The starting design was a 117-residue nanobody (VHH) against a translation initiation factor from Saprospiraceae, possibly a single domain of it.

Target: MEPYVPDPAELKHEKRDEKDLLTPQAKAQMKLYVSRDKKHRGGKQVTLIEGHIGPEKASIELLSKLKSMCSAGGSFKDGELIIQGDHVRKVMDYLIKSGYKQTKQKGG

Starting nanobody: DVQLVESGGGVVQPGGSLRLSCVASGYTSSLAYVGWYRQAPGKEREKVAHIILESLIKYADSAKGRFTISRDESKNTVYLQMNSLRPEDTAAYYCRALPYGTYKFYWGQGTLVTVSS

A model of the two together, with the target as the first chain:
Amino acid sequence: MEPYVPDPAELKHEKRDEKDLLTPQAKAQMKLYVSRDKKHRGGKQVTLIEGHIGPEKASIELLSKLKSMCSAGGSFKDGELIIQGDHVRKVMDYLIKSGYKQTKQKGG
Amino acid sequence: DVQLVESGGGVVQPGGSLRLSCVASGYTSSLAYVGWYRQAPGKEREKVAHIILESLIKYADSAKGRFTISRDESKNTVYLQMNSLRPEDTAAYYCRALPYGTYKFYWGQGTLVTVSS
């Protein structure tokens, strides 16, 4: 029994649909939330980014840019981007400049 | 896990109308992307329309002016109103969706539309 291999037309649709979520118009409507969290002891903070919509690879690419801009470690888990340290202002500024114009700080 | 179920297909004469529904279940948030696709026998599956996020709607040229995509957030349902149907609209129609908070697109199982004189 042969494994399922999607034909080229199906792959083309998948790539096109992913691309539609990465347009300036989609980014402008996407609501991202940035917050501080102390998930680990010792007062060590992380910066959380929630609400990024798209294929996993697009979120991983955004994470890579945020890690580089903050000179910090980070991870992607369960739909959340996590940057080590308190980088809320930097992350907010970057996301807004990148076209995510509805990005808001969350938290209390 | 997410399941998409299409309904509303059937047999109709040219010039008739059908309203397709795509109902999503098995998730806790609304759909960020929903597209309607169709596949006629012997042809490639093609996109007919999509609605992204709140209001980003796009139609294929073959659908413009005849089909309308819409959603009802309270029922987690997306519709495709198909008017002025033609024999070339005969196909299996599928919905495809990306729920908020996930990274996977899901396909429905399809609903058959037959337009015959």

Numbering is sequential along each chain and follows no antibody scheme. All structures and binding effects were computed, and none was tested experimentally.

The nanobody sat against an acidic helical stretch of the target, where D17 was met by Y33 of CDR1, framework Y37 and K47, and R96 and F105 of CDR3. CDR2 lay along target D20, Q25, A26 and Q29, while the binder's A32, L98 and Y100 rested on the target loop around I53 and G54. Each variant was made from the incumbent, the best design up to that point, beginning with this one.

With S55A and Y103L swapped in, the nanobody was predicted to be a weaker binder. Its S55 had hydrogen-bonded to target Q29, which alanine's side chain cannot do, and its Y103 had rested on target E56. The variant could not be placed reliably, so its contacts offered no explanation. The starting design stayed.

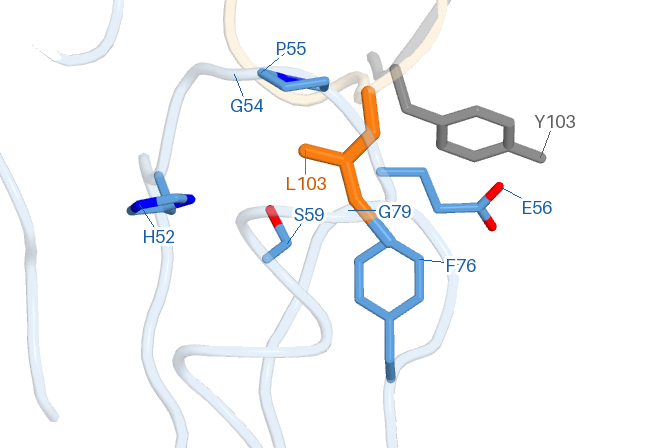
Y103L near target E56, S59 and F76, with the old side chain in gray, the new one in orange and target residues in blue. In every panel, a dashed line is a polar contact in that particular model; some don't hold up in repeat predictions, and the text doesn't count them.

Computed against the incumbent, L53F with L98F came out positive for binding. Binder F53 kept the leucine's contacts with target A26 and Q29 and added M30 and I53. Binder F98 extended from target G54 to L21 and I53. The larger rings probably covered this greasy patch more fully, outweighing a lost backbone hydrogen bond from binder E54 to target Q29. Both substitutions were carried forward.

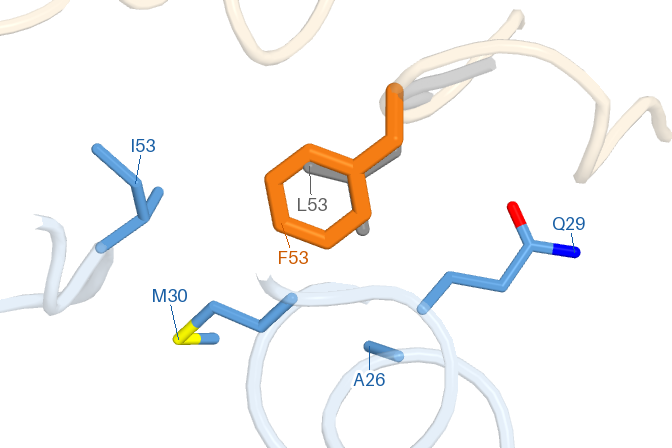
L53F beside target A26, Q29, M30 and I53.

After S55E and F98L, the nanobody was expected to bind more loosely. Binder E55 only grazed target Q29, where serine had made a hydrogen bond, and L98 made scant contact with target L21, I53 and G54. Framework K47 also came close to the like-charged target R16. Any of these could have contributed, and the pair was dropped.

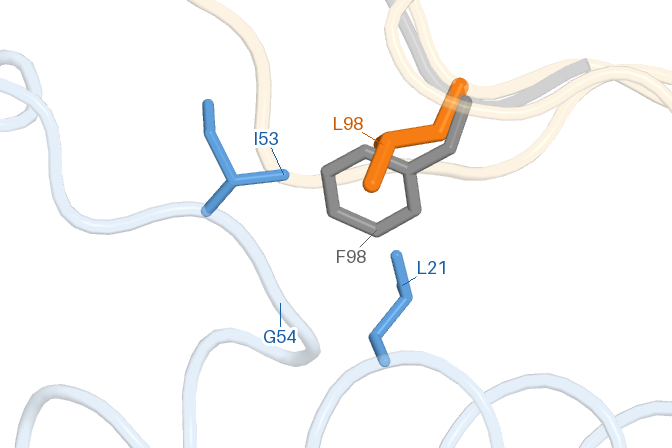
F98L beside target L21, I53 and G54.

Y33W with I52L was modeled as better than the incumbent. In CDR1, tyrosine had hydrogen-bonded to target D17; tryptophan still lay against D17, reached L21 and hydrogen-bonded to D20. In CDR2, residue 52 traded target D20 for L21 and A26. The exchange plausibly gave the aspartate a polar partner and the leucine nonpolar neighbors. This variant became the incumbent.

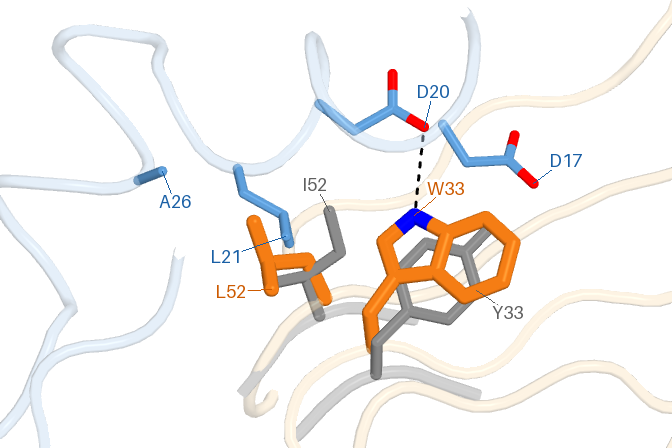
Y33W and I52L with target D17, D20, L21 and A26.

According to the prediction, F98S and Y103H made the nanobody far worse at holding the target. Serine kept no stable contact where F98 had covered target L21 and I53. In the incumbent, binder Y103 lay on target F76 and G79 and hydrogen-bonded to the G79 backbone, whereas histidine only rested on target E56. Binder A32, W33 and H50 lost contacts too, suggesting a wider loosening. Neither substitution was kept.

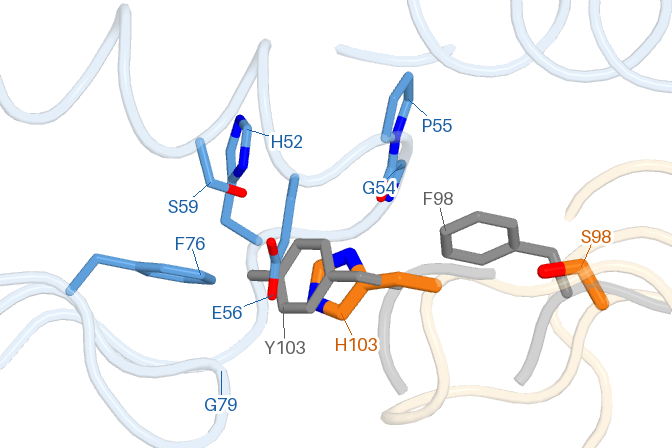
Y103H and F98S, shown with target G54, E56, F76 and G79.

Swapping in L52I and L56Y gave a much weaker binder in the model. Isoleucine left target L21 and A26 and returned to D20, a poorer chemical match for a hydrocarbon side chain. Binder L56 had lain against target Q25 and Q29, but tyrosine hardly met Q29 despite its size. The salt bridge from binder R96 to target E14 also disappeared. The incumbent stood.

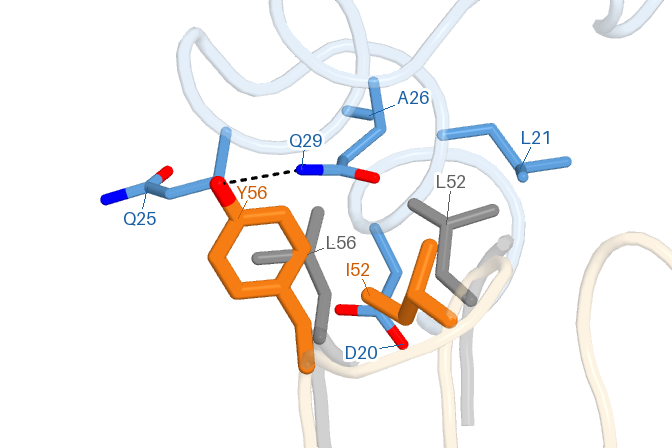
L52I and L56Y among target D20, L21, Q25, A26 and Q29.

The computed effect of G101P with Y103K was favorable for binding. Lysine gave up the tyrosine's bond to target G79 but hydrogen-bonded to target S59 and the backbone of H52 and G54, while lying against E56 and F76. Its long chain and terminal amine seemed well suited to these oxygen-rich surroundings. Proline, like the glycine before it, only brushed the target near D78, though it may have stiffened CDR3, where Y100 gained hydrogen bonds to the target backbone at G51 and G79. Both substitutions joined the incumbent.

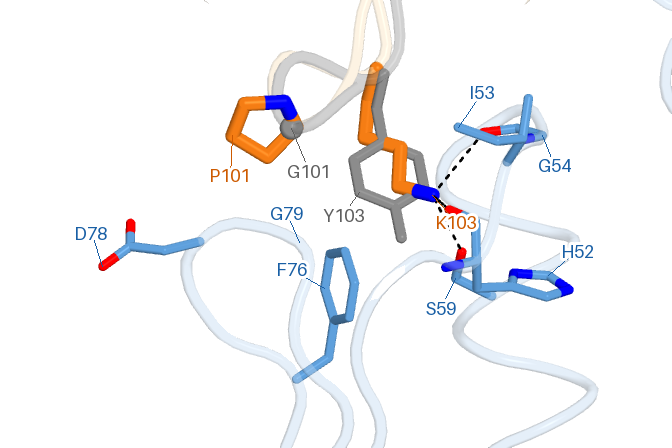
Y103K and G101P with target H52, G54, S59, F76, D78 and G79.

Once R96Q and F105L were introduced, predicted binding was far looser. Binder R96 had formed salt bridges with target E14 and D17, and F105 had spread over E14, D17, E18 and L21. No dependable pose emerged, so damage from the missing charge or the missing ring could only be inferred. The variant was discarded.

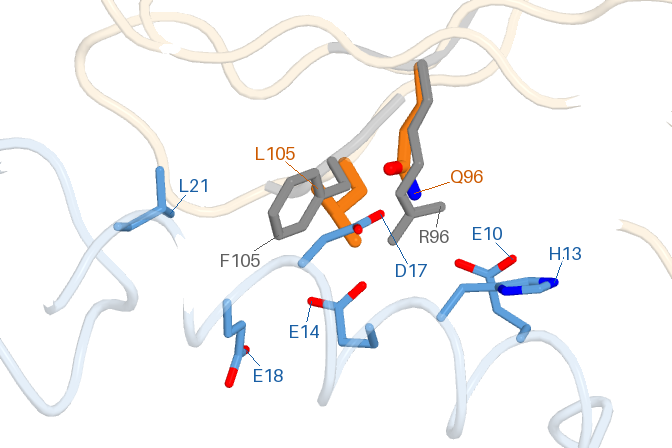
F105L and R96Q near target E14, D17, E18 and L21, with the variant laid onto the earlier design's pose.

Relative to the incumbent, F53V with Y100L was predicted to bind worse. Valine kept target A26, Q29 and M30 but fell short of target I53. Leucine at binder position 100 touched only target G51, losing the tyrosine's backbone hydrogen bonds and its contact with I53 and G79. Target I53 thus lost cover from both sides, a plausible cost. The incumbent was retained.

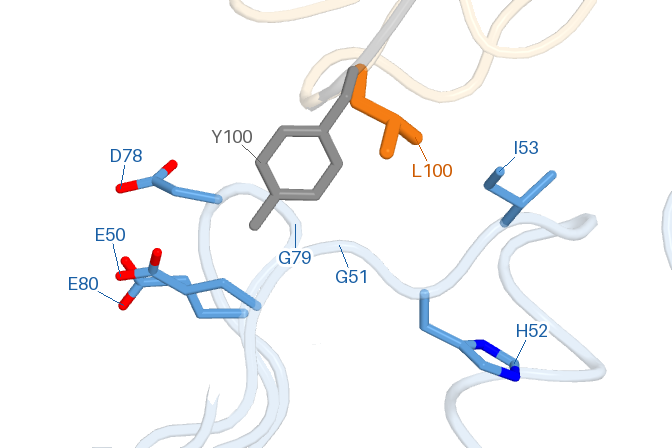
Y100L beside target G51, I53 and G79.

By the model's estimate, H50N and R96D left the nanobody less able to hold the target. Binder H50 had rested on target D20, while asparagine found no lasting partner. Aspartate at 96 replaced the salt bridges to target E14 and D17 with a negative charge close to D17, presumably a repulsive one. A new salt bridge from binder K58 to target D20 did not make up the difference, and the pair was set aside.

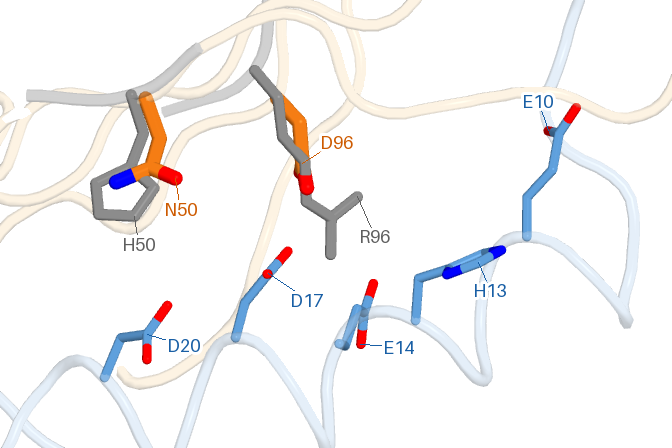
R96D and H50N facing target E14, D17 and D20.

With W33N and L56Y in place, the design was expected to be a far weaker binder. Binder W33 had spanned target D17, D20 and L21 and hydrogen-bonded to D20, an area asparagine is probably too small to cover. Binder L56 had contacted target Q25 and Q29. The modeled placement was too uncertain to show new contacts, and the incumbent remained.

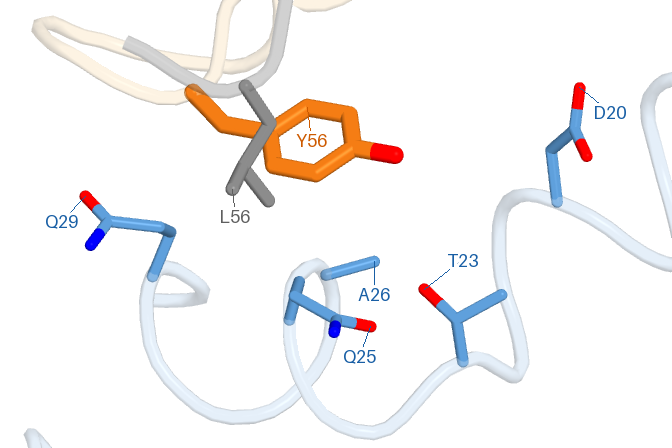
L56Y near target Q25, A26 and Q29.

In the computed comparison, L56Q with R96Q was strongly negative for binding. The nanobody adopted a different pose, in which its Q56 left target Q25 and Q29 to hydrogen-bond with T23 and the L21 backbone. Binder Q96 had no consistent partner in place of target E14 and D17. The new bonds belonged to another arrangement and apparently could not replace what was lost. Neither substitution went forward.

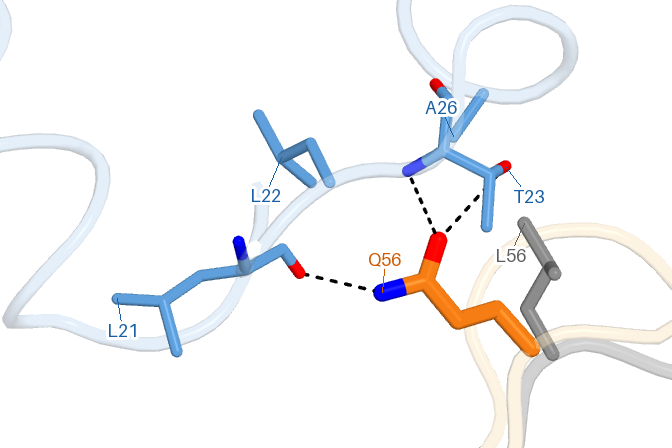
L56Q with target L21, L22, T23 and A26, the old binder laid onto the new pose.

After F98Q and Y100Q, the model pointed to much looser binding. Binder Q98 merely skimmed target I53, where phenylalanine had covered L21, I53 and G54. Q100 still touched target I53 and hydrogen-bonded to the backbone of G51 and now K31, but lost G79. Polar contacts thus seemed a poor replacement for aromatic surface here, even with a new salt bridge from binder R45 to target E10. The incumbent was unchanged.

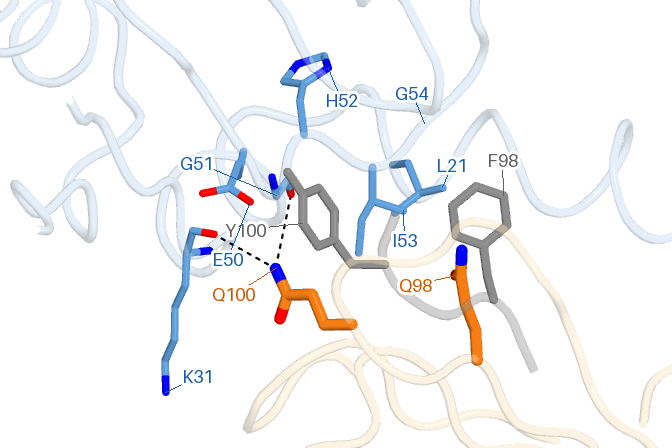
Y100Q and F98Q with target L21, K31, G51, I53 and G54.

W33Y with F53L, which restored the starting residues at both positions, was modeled as far worse than the incumbent. Tyrosine regained its hydrogen bond to target D17 but gave up D20 and L21, and leucine no longer reached target I53. CDR2 gained backbone hydrogen bonds to target Q29, yet the larger rings' coverage appeared to matter more. The reversions were not kept.

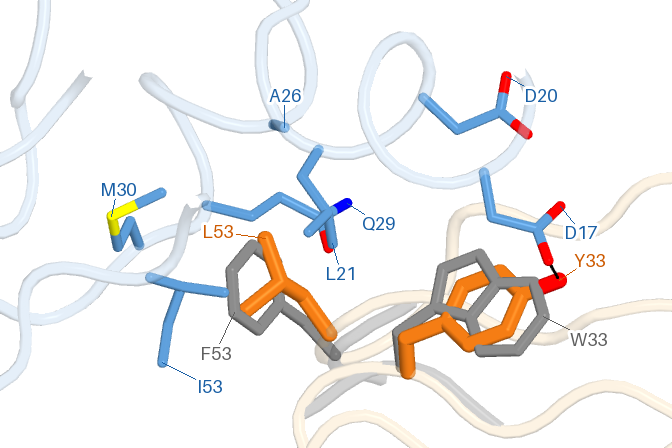
F53L and W33Y with target D17, D20, L21, A26, Q29, M30 and I53.

The prediction had L52M and F98L holding the target much less well. Methionine moved from target A26 to D20, the residue that isoleucine had also contacted from this position. L98 again made only glancing contact with target L21 and I53, probably leaving that patch underfilled. Binder S55 also lost its hydrogen bond to target Q29, and R96 its salt bridge to target E14. The incumbent stayed.

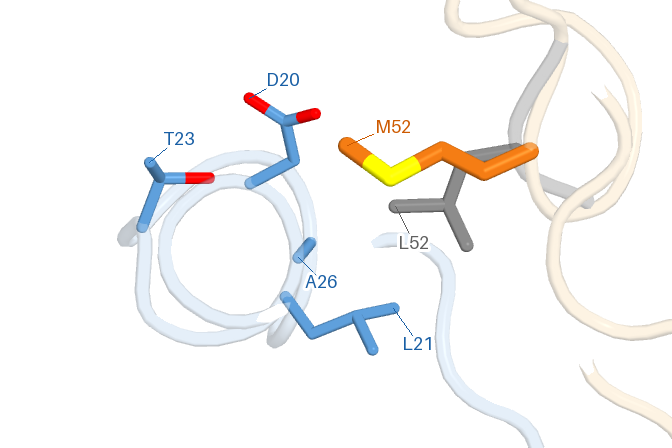
L52M near target D20, L21, T23 and A26.

Substituting R96Y and F98Y yielded a far weaker predicted binder. Y96 made no persistent contact where arginine had paired with target E14 and D17. Y98 kept target I53 but lost L21 and G54, and the pose shifted, with binder W33 parting from target D20. The added hydroxyl at 98 may have fitted poorly, but its effect could not be separated from the loss of arginine. The variant was rejected.

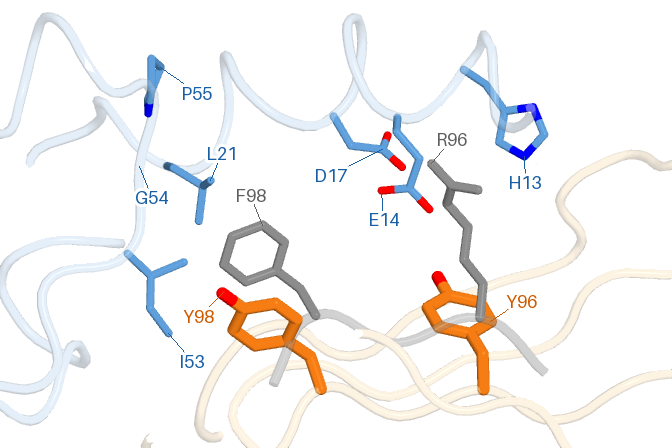
F98Y and R96Y with target E14, D17, L21, I53 and G54.

Computed against the incumbent, F53L with Y100L was markedly unfavorable for binding. This time binder L53 touched the same target residues as phenylalanine: A26, Q29, M30 and I53. L100, however, only grazed target I53 and lost the backbone hydrogen bonds to G51 and G79. The contacts pointed toward position 100, without isolating it or explaining why the drop exceeded that of F53V with Y100L. The incumbent was kept.

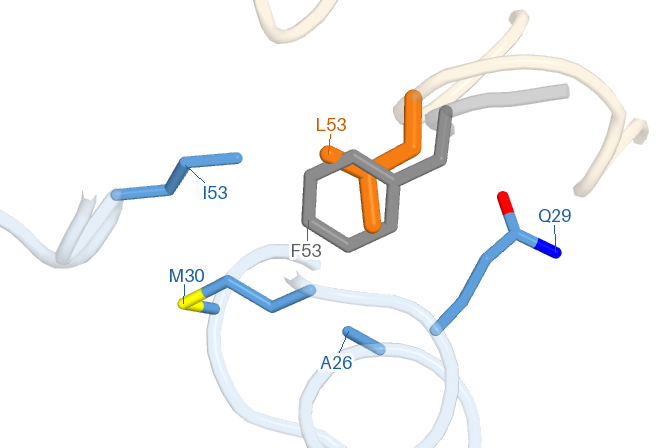
F53L beside target A26, Q29, M30 and I53.

The best design overall carried Y33W, I52L, L53F, L98F, G101P and Y103K. It was predicted to bind far better than the start, and its interface was modeled with confidence.

Final nanobody: DVQLVESGGGVVQPGGSLRLSCVASGYTSSLAWVGWYRQAPGKEREKVAHILFESLIKYADSAKGRFTISRDESKNTVYLQMNSLRPEDTAAYYCRAFPYPTKKFYWGQGTLVTVSS

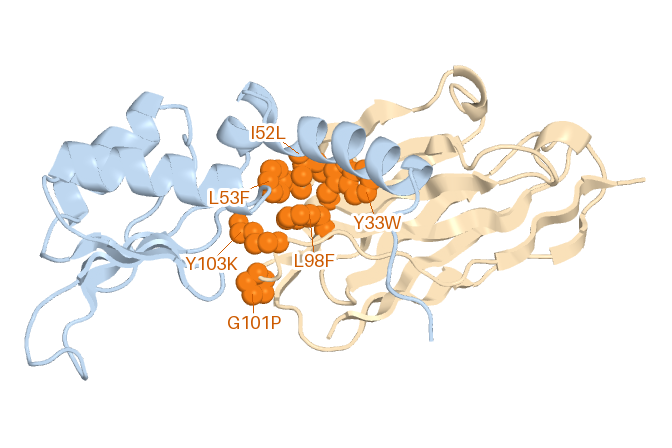
The final complex, with the target in pale blue, the binder in pale orange and side chains that differ from the start as orange spheres.

Since substitutions always came in pairs, preferences at single positions remained inferences. The predictions favored large aromatics over the target's nonpolar patch of L21, A26, M30 and I53: phenylalanine at binder positions 53 and 98, and tryptophan at 33, which also hydrogen-bonded to target D20. The target's acidic stretch suited positive partners, with binder R96 meeting E14 and D17, K47 meeting D17 and D20, and F105 lying across the helix. The target loops around G51, G54 and G79 suited long hydrogen-bond donors, binder Y100 and K103, with P101 between them. In CDR2, the favored design had leucine at 52 and 56 and serine at 55, against target A26, Q25 and Q29.

The predictions argued against replacing R96 with a neutral or acidic residue, shrinking the rings at 33, 53, 98 or 100, and putting polar groups at 98. Variants that swapped out L52, S55 or L56 also fared worse, and new hydrogen bonds or salt bridges elsewhere did not rescue designs that had lost the central contacts.